The target here is a VRR-NUC domain-containing protein from Pseudomonadota; the chain shown may be only one domain of it. The binder is a 64-residue minibinder, changed by one or two swaps at a time, always on the best version so far.

Target sequence: MRESKIEAYLVQRVKALGGEVRKVKWIGRNSAPDRIVMLPDNTFWAELKATGEKPTAAQIREHKRMRDMGQRVEVIDSIERIEELLG

Starting binder sequence: MEKEITFKNPEAAELFAKILRENPKPRPKTLAEFAELMEKVASSREVLRDLYEAAAEYLRQSAS

Predicted starting complex, target first:
Amino acid sequence: MRESKIEAYLVQRVKALGGEVRKVKWIGRNSAPDRIVMLPDNTFWAELKATGEKPTAAQIREHKRMRDMGQRVEVIDSIERIEELLG
Amino acid sequence: MEKEITFKNPEAAELFAKILRENPKPRPKTLAEFAELMEKVASSREVLRDLYEAAAEYLRQSAS
């Protein structure tokens, strides 16, 4: 499944829960998560991937740095993952 | 989706998310509410300015 379809599903599901999704551009950072998900009682960063794609080594390092700072970072590579996170 | 928030400073991005995570009920709905929270946590005037720009952008997108 293409990343754009996974994103569309995420946006629809988050909106149904009363939340919002935004694309995120990080000036000077190339490996940071590309979405922020804002639910009524939770906010987390999401790295969207097409089916079968994995985070790059640089992305894994950046995600770890962010988690070490207390941020919630999730990799979303399927509809099933979205339901695990939101269902 | 065409709505996008740009963060010029990674610290501002992390603080923006922290503010939303720590203040979910009620989530800030105006720039004044964001400003109050951001002024408590921003480490510098540069970070505060970037937070203001991000919050303003977010609120404009949410109002449309």
């Amino acid at each position: 499944m293409r990343e754009s379809k996974i994103e569309a599903y995420l946006v629809q599901r988050v909106k149904a829960l009363g939340g919002e999704v935004r694309k995120v551009k990080w000036i000077g950072r190339n490996s940071a998560p590309d979405r922020i998900v804002m639910l009524p009682d939770n906010t987390f960063w999401a790295e969207l991937k097409a089916t079968g794609e994995k985070p790059t080594a640089a992305q894994i390092r950046e995600h770890k740095r962010m988690r070490d700072m207390g941020q919630r970072v999730e990799v979303i590579d399927s509809i099933e993952r979205i339901e695990e996170l939101l269902g | 989706m065409e709505k996008e928030i740009t963060f010029k400073n990674p610290e501002a991005a992390e603080l923006f998310a922290k503010i939303l995570r720590e203040n979910p009920k009620p989530r800030p709905k105006t720039l004044a509410e964001f400003a109050e929270l951001m002024e408590k946590v921003a480490s510098s005037r540069e970070v505060l300015r970037d937070l203001y720009e991000a919050a303003a952008e977010y609120l404009r997108q949410s109002a449309s």

The site centers on a target strand, Glu20 to Trp26, rich in positive charge: Arg22, Lys23 and Lys25 all lie on it. Around it sit Met38, Thr43 and Trp45 on neighboring strands, the loop residues Ile27 to Arg29, Asp41 and Gln71, and the helix residue Arg65. The starting binder laid its first strand, Glu4 to Phe7, alongside that target strand with backbone hydrogen bonds. Its first helix covered Trp26, Met38, Thr43 and Trp45, and its third helix reached Glu20 and Arg22.

Everything said here about structure and binding was computed, and none of it was measured at the bench.

### Trial 1: isoleucine 5 to aspartate

Ile5 sat in the binder's first strand. Its side chain lay against target Arg22, while its backbone paired with Lys23 and Lys25. Engagement of the target by the aspartate 5 variant waned sharply in the prediction, so the swap was dropped. The model no longer settled on a docked arrangement, which leaves no new contacts to read. A likely reason is that a short, charged side chain replaced a greasy one in the pairing strand; having Arg22 nearby was evidently not enough to compensate.

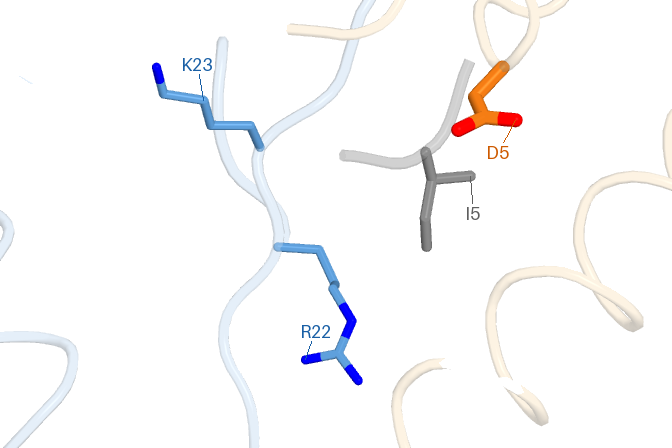
Close-up of isoleucine 5 to aspartate near target Arg22 and Lys23, with the old side chain in gray, the new one in orange and the target in blue, laid onto the earlier design's pose. Here and below, any dashes link polar atoms that lie close in one sampled model; some don't hold up in repeat predictions, and the text doesn't count them.

### Trial 2: threonine 6 to aspartate, with leucine 20 to histidine

Thr6, also in the first strand, rested on target Lys25 and Ile27. Leu20, in the first helix, covered Met38 and Thr43. Target binding is what was examined for this double variant, and the predicted result was a large loss relative to the current lead. Neither swap was kept. Again the binder had no dependable placement. Histidine is more polar than leucine and may suit Met38 less well, but the two swaps came together, so the blame can't be divided.

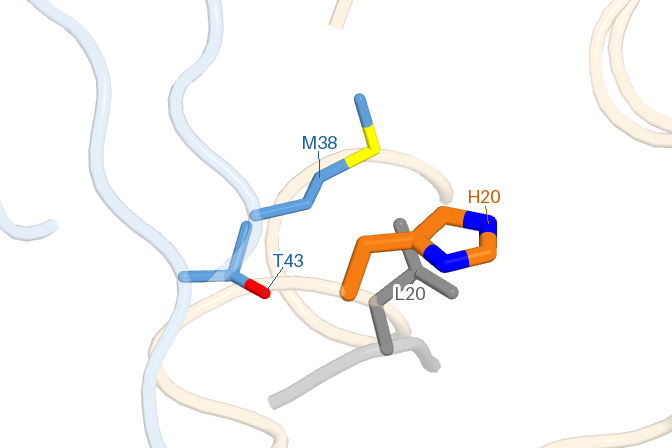
Close-up of leucine 20 to histidine near target Met38 and Thr43, laid onto the earlier design's pose.

### Trial 3: glutamate 2 to leucine, with proline 24 to alanine

Glu2, in the loop before the first strand, had no steady contact with the target. Pro24, in the loop after the first helix, lay against Asp41. In the variant carrying both swaps, the predicted interaction with the target was strengthened by a wide margin, and both were carried forward. Leu2 now nestled among Glu7, Val11, Val21, Arg22 and Lys23, while Ala24 made only light contact with Pro40 and Asp41. The neighboring Lys3 let go of Arg22. Probably the new nonpolar contact with Val11 and Val21 helped, though no trial separated the two swaps.

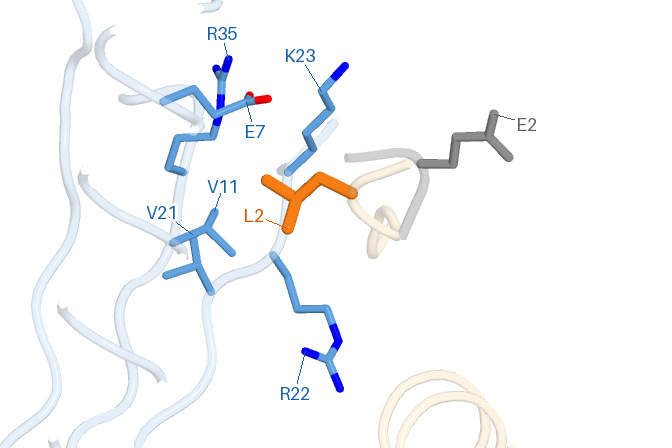
Close-up of glutamate 2 to leucine near target Glu7, Val11, Val21, Arg22, Lys23 and Arg35.

### Trial 4: lysine 3 to histidine, with alanine 17 to glycine

Lys3 paired with target Lys23 through its backbone. Ala17, in the first helix, lay against Trp45. The short version for this pair: likely better binding, by a plain margin, so both swaps joined the current lead. His3 kept the backbone pairing. Gly17 touched Ile36, Thr43, Trp45 and Gln71 only lightly, while binder Glu14 picked up a salt bridge with Arg29 and contact with Trp26. One plausible reason is less positive charge beside a positively charged strand, but the swaps weren't tested apart.

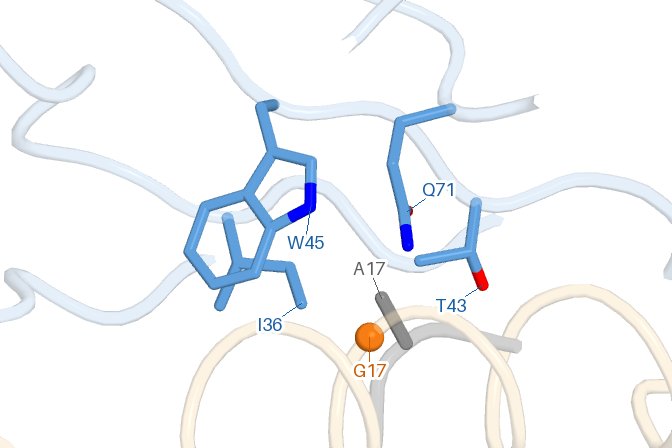
Close-up of alanine 17 to glycine near target Ile36, Thr43, Trp45 and Gln71.

### Trial 5: arginine 21 to serine

Arg21, near the end of the first helix, hydrogen-bonded to target Asn42 and to the backbone of Thr43. It also lay along Arg72, despite the matching charge. Here its swap to serine was examined, and predicted binding to the target was plainly diminished by it; arginine stayed. Ser21 only grazed Thr43. The shorter side chain probably couldn't replace the lost hydrogen bonds.

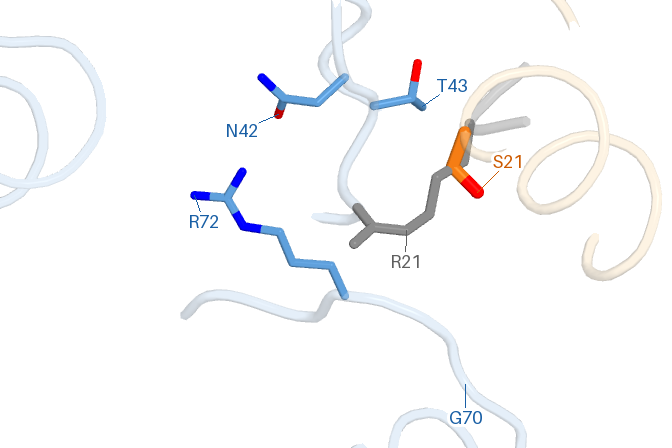
Close-up of arginine 21 to serine near target Asn42, Thr43, Gly70 and Arg72.

### Trial 6: isoleucine 5 to tyrosine

This returned to Ile5, still against Arg22 and still backbone-paired with Lys23 and Lys25. Engineered into the current lead, the tyrosine 5 mutation was predicted to loosen binding to the target severely, and it was rejected. The model gave no trustworthy docking. Tyrosine is much larger than isoleucine, so size may be the trouble here, where charge was the suspect with aspartate.

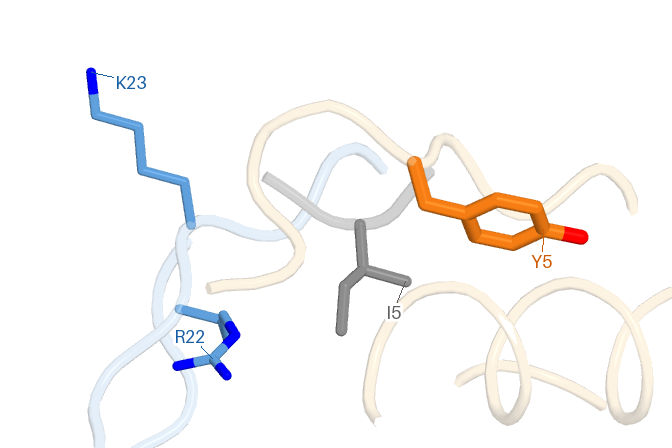
Close-up of isoleucine 5 to tyrosine near target Arg22 and Lys23, laid onto the earlier design's pose.

### Trial 7: tyrosine 58 to asparagine

Tyr58, in the third helix, hydrogen-bonded to target Glu20 and lay across Glu20, Arg22 and Met38. Engagement of the target by the asparagine 58 variant waned heavily in the prediction, and tyrosine was retained. Asn58 hydrogen-bonded to Arg22 and still touched Met38, but contact with Glu20 was gone, as was the hydrogen bond from nearby Ser62 to Glu20. The small, polar side chain probably gave poorer cover over Met38.

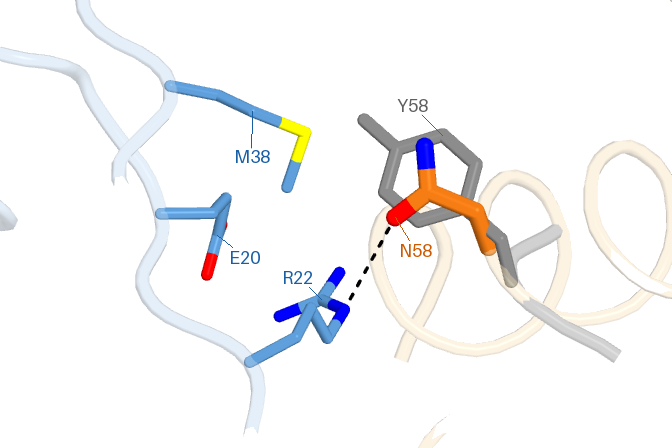
Close-up of tyrosine 58 to asparagine near target Glu20, Arg22 and Met38.

### Trial 8: proline 10 to threonine, with arginine 27 to glutamate

Pro10, in the first helix, covered target Trp26 and Arg29. Arg27, in the loop beyond that helix, lay on Met38 and hydrogen-bonded to the backbone of Leu39. Target binding is again what was examined, and the predicted result was a large loss against the current lead. Both swaps were discarded. Thr10 hydrogen-bonded to Arg29 but left Trp26, and Glu27 held no steady contact. Losing nonpolar cover on Trp26 and reversing the charge at 27 could each have hurt; this trial can't say which mattered more.

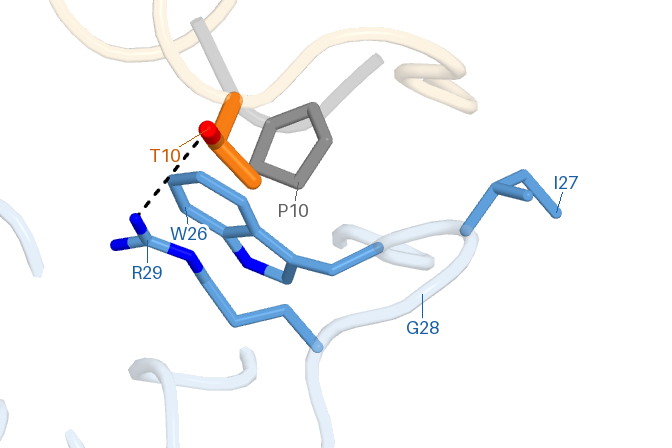
Close-up of proline 10 to threonine near target Trp26, Ile27, Gly28 and Arg29.

### Trial 9: leucine 20 to asparagine

Leu20 covered target Met38 and Thr43, and its backbone hydrogen-bonded to Thr43. In the asparagine 20 variant, the predicted interaction with the target was greatly weakened, so leucine remained. Asn20 still touched Thr43, but it lost Met38 and the backbone hydrogen bond. A polar side chain is likely a poor partner for nonpolar Met38.

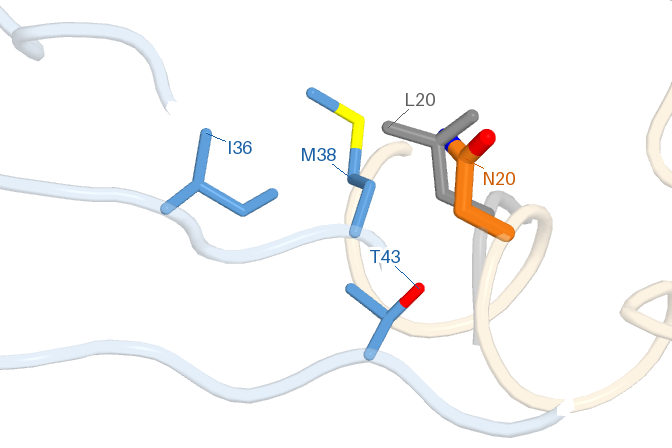
Close-up of leucine 20 to asparagine near target Ile36, Met38 and Thr43.

### Trial 10: histidine 3 to arginine, with phenylalanine 7 to methionine

His3 paired with target Lys23 through its backbone. Phe7, at the end of the first strand, lay on Val24 and paired by backbone with Lys25 and Ile27. The short version for this double swap: likely much worse binding, and neither change was kept. No reliable docked pose came out. Arginine restores positive charge near a positive strand and methionine removes an aromatic ring, but their effects can't be separated.

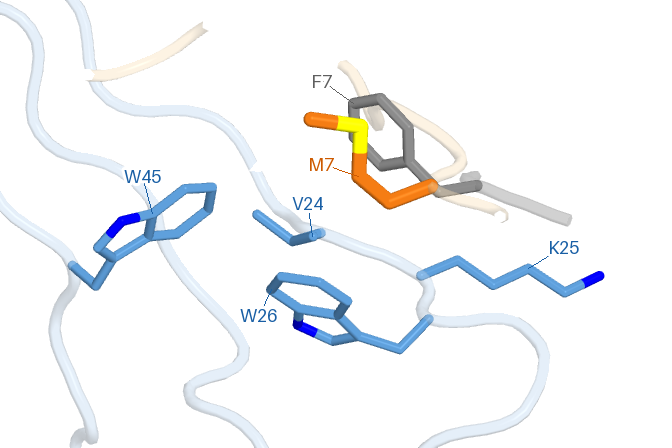
Close-up of phenylalanine 7 to methionine near target Val24, Lys25, Trp26 and Trp45.

### Trial 11: lysine 18 to alanine, with arginine 27 to glutamate

Lys18, in the first helix, only brushed target Gln71. Arg27 again lay on Met38 and hydrogen-bonded to the backbone of Leu39. Here the pair was examined, and predicted binding to the target was strongly diminished by it; both residues were restored. The computed complex was too uncertain to read. Since Lys18 had little contact to lose, the charge reversal at 27 is the likelier culprit, though that remains unproven.

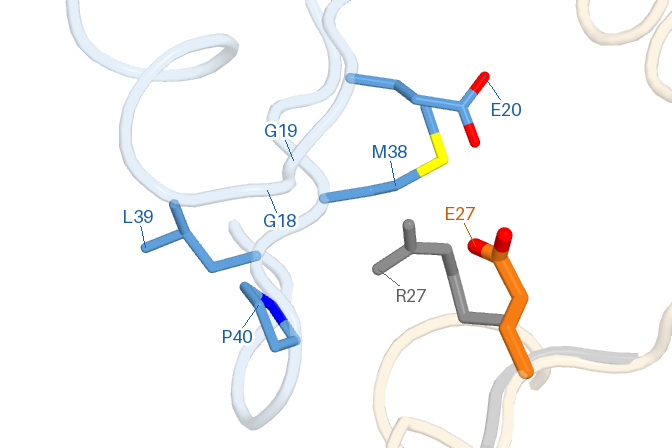
Close-up of arginine 27 to glutamate near target Gly18, Gly19, Glu20, Met38, Leu39 and Pro40, laid onto the earlier design's pose.

### Trial 12: threonine 6 to arginine, with glycine 17 to lysine

Thr6 rested on target Lys25 and Ile27. Gly17 lightly touched Ile36, Thr43, Trp45 and Gln71. Engineered into the current lead, this pair was predicted to loosen binding to the target drastically, and it went no further. The model couldn't place the binder with confidence. Arginine 6 would bring like charge toward Lys25, and lysine 17 would add bulk where glycine had sat close, but either could be responsible.

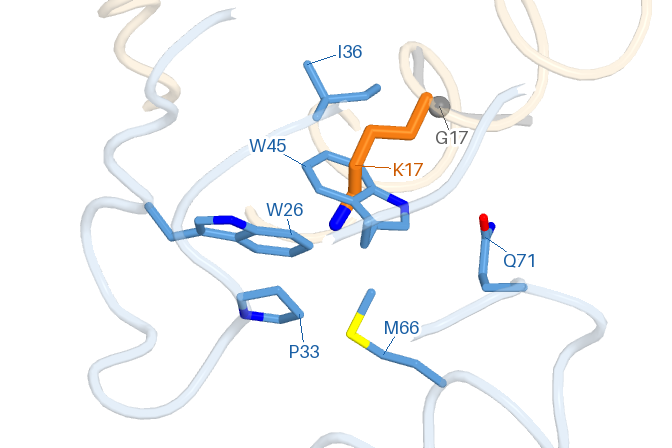
Close-up of glycine 17 to lysine near target Trp26, Pro33, Ile36, Trp45, Met66 and Gln71, laid onto the earlier design's pose.

### Trial 13: phenylalanine 7 to isoleucine

Phe7 lay on target Val24 and paired by backbone with Lys25 and Ile27. Engagement of the target by the isoleucine 7 variant waned severely in the prediction, and phenylalanine stayed. Yet Ile7 kept every one of those contacts; the losses were elsewhere, with Leu20 coming off Thr43. The contacts don't account for so large a drop. Loss of the aromatic ring's size is a possible reason, no more.

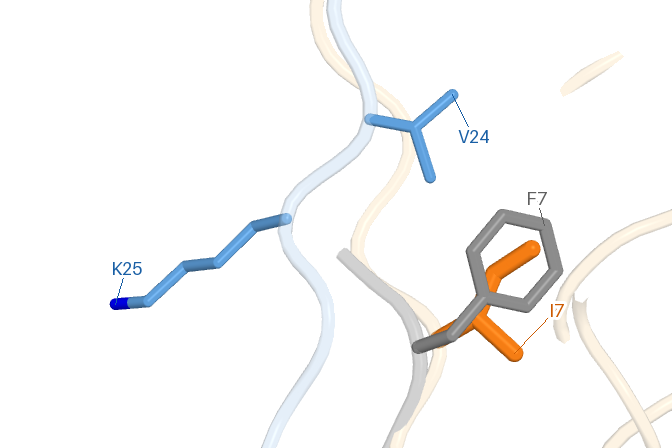
Close-up of phenylalanine 7 to isoleucine near target Val24 and Lys25.

### Trial 14: arginine 21 to lysine, with alanine 24 to asparagine

Arg21 held target Asn42 and the backbone of Thr43 by hydrogen bonds and lay along Arg72. Ala24 sat against Asp41. Target binding is what was examined for this pair, and the predicted result was a large loss relative to the current lead. Both swaps were turned down. Lys21 hydrogen-bonded to the backbone of Gly70 instead, Asn24 found no steady contact, and neighboring Lys25 left Asp41. Positive charge alone apparently didn't replace arginine's hydrogen bonds, although asparagine 24 may share the blame.

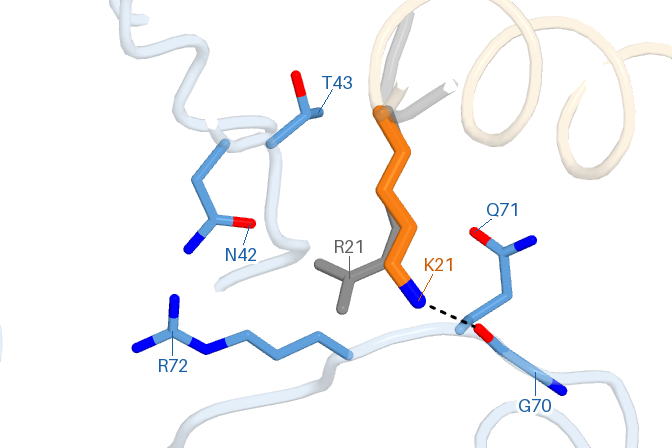
Close-up of arginine 21 to lysine near target Asn42, Thr43, Gly70, Gln71 and Arg72.

### Trial 15: tyrosine 58 to leucine

Tyr58 still hydrogen-bonded to target Glu20 and covered Glu20, Arg22 and Met38. In the leucine 58 variant, the predicted interaction with the target was plainly strengthened, and leucine was carried forward. Leu58 gave up Glu20 but kept Arg22 and Met38. Asparagine had also given up Glu20 and fared badly, so nonpolar bulk beside Met38 seems to count for more here than that hydrogen bond.

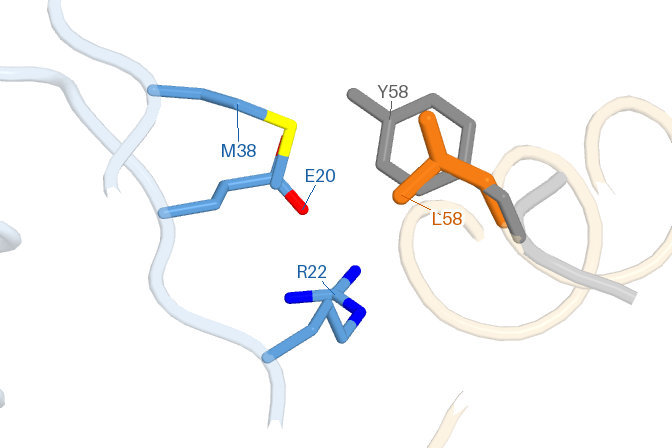
Close-up of tyrosine 58 to leucine near target Glu20, Arg22 and Met38.

### Trial 16: proline 10 to lysine

Pro10 covered target Trp26 and Arg29. The short version for lysine 10: likely worse binding, by a plain margin, so proline stayed. Lys10 lay near Arg29 and Arg65, both of its own charge, and no longer covered Trp26. Glu14 also lost its salt bridge with Arg29. Like-charge repulsion is the probable reason.

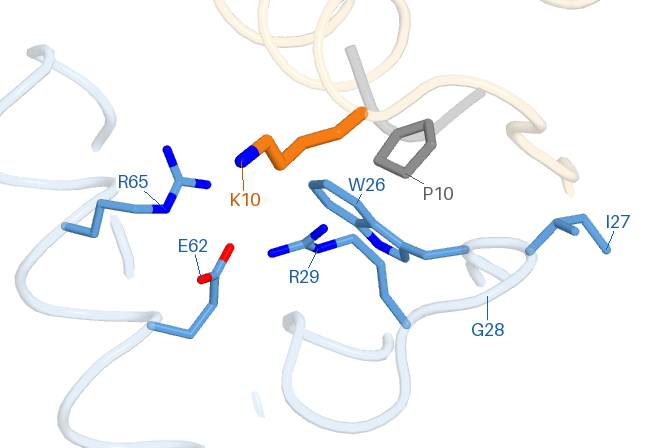
Close-up of proline 10 to lysine near target Trp26, Ile27, Gly28, Arg29, Glu62 and Arg65.

### Trial 17: leucine 20 to histidine, with alanine 24 to isoleucine

Leu20 covered target Met38 and Thr43, with its backbone hydrogen-bonded to Thr43. Ala24 lay against Asp41 and Asn42. Here the pair was examined, and predicted binding to the target was greatly diminished by it; neither swap was adopted. His20 still touched Met38 and Thr43 but lost the backbone hydrogen bond, Ile24 kept only Asp41, and Arg27 came off Met38. Histidine's polarity and isoleucine's bulk beside charged Asp41 are both possible causes.

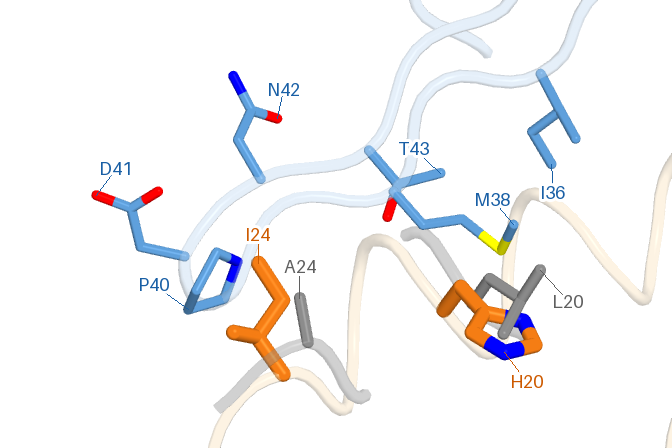
Close-up of leucine 20 to histidine and alanine 24 to isoleucine near target Ile36, Met38, Pro40, Asp41, Asn42 and Thr43.

### Where it ended up

The best design overall was the lead from trial 15, carrying leucine 2, histidine 3, glycine 17, alanine 24 and leucine 58. It was predicted to bind far better than the start, with a confidently modelled interface.

Final binder sequence: MLHEITFKNPEAAELFGKILRENAKPRPKTLAEFAELMEKVASSREVLRDLYEAAAELLRQSAS

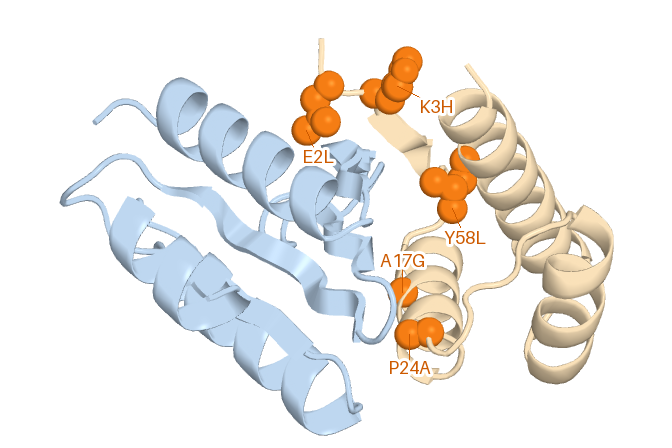
The whole final complex, with the target in pale blue, the binder in pale orange and the side chains that differ from the start as orange spheres.

### What this target wants from a binder

The predictions favor a binder strand that pairs with the target's Lys23 to Ile27 stretch. Position 5 wants isoleucine: both a charged and a much larger replacement did badly. Position 7 wants phenylalanine, since even isoleucine fell far behind. Threonine 6 is best left alone, though its swaps were only tried alongside others.

Nonpolar side chains suit the patches around the strand. Leucine 2 probably earns its place beside Val11 and Val21. Leucine 20 and leucine 58 both cover Met38, where asparagine did poorly at either position. Proline 10 covers Trp26, and lysine there brought like charge toward Arg29 and Arg65.

Charge has to be placed with care. Glutamate 14 suits Arg29 and Arg65, while arginine 21 serves Asn42 and the backbone of Thr43 better than serine did, and probably better than lysine. Arginine 27 looks worth keeping, because both pairs that reversed its charge failed in the predictions. Glycine 17 and alanine 24 arrived in winning pairs, so their own value is unsettled.

What to avoid, then, is polar side chains against Met38, extra positive charge near Arg29, and changes to the pairing strand that alter size or charge.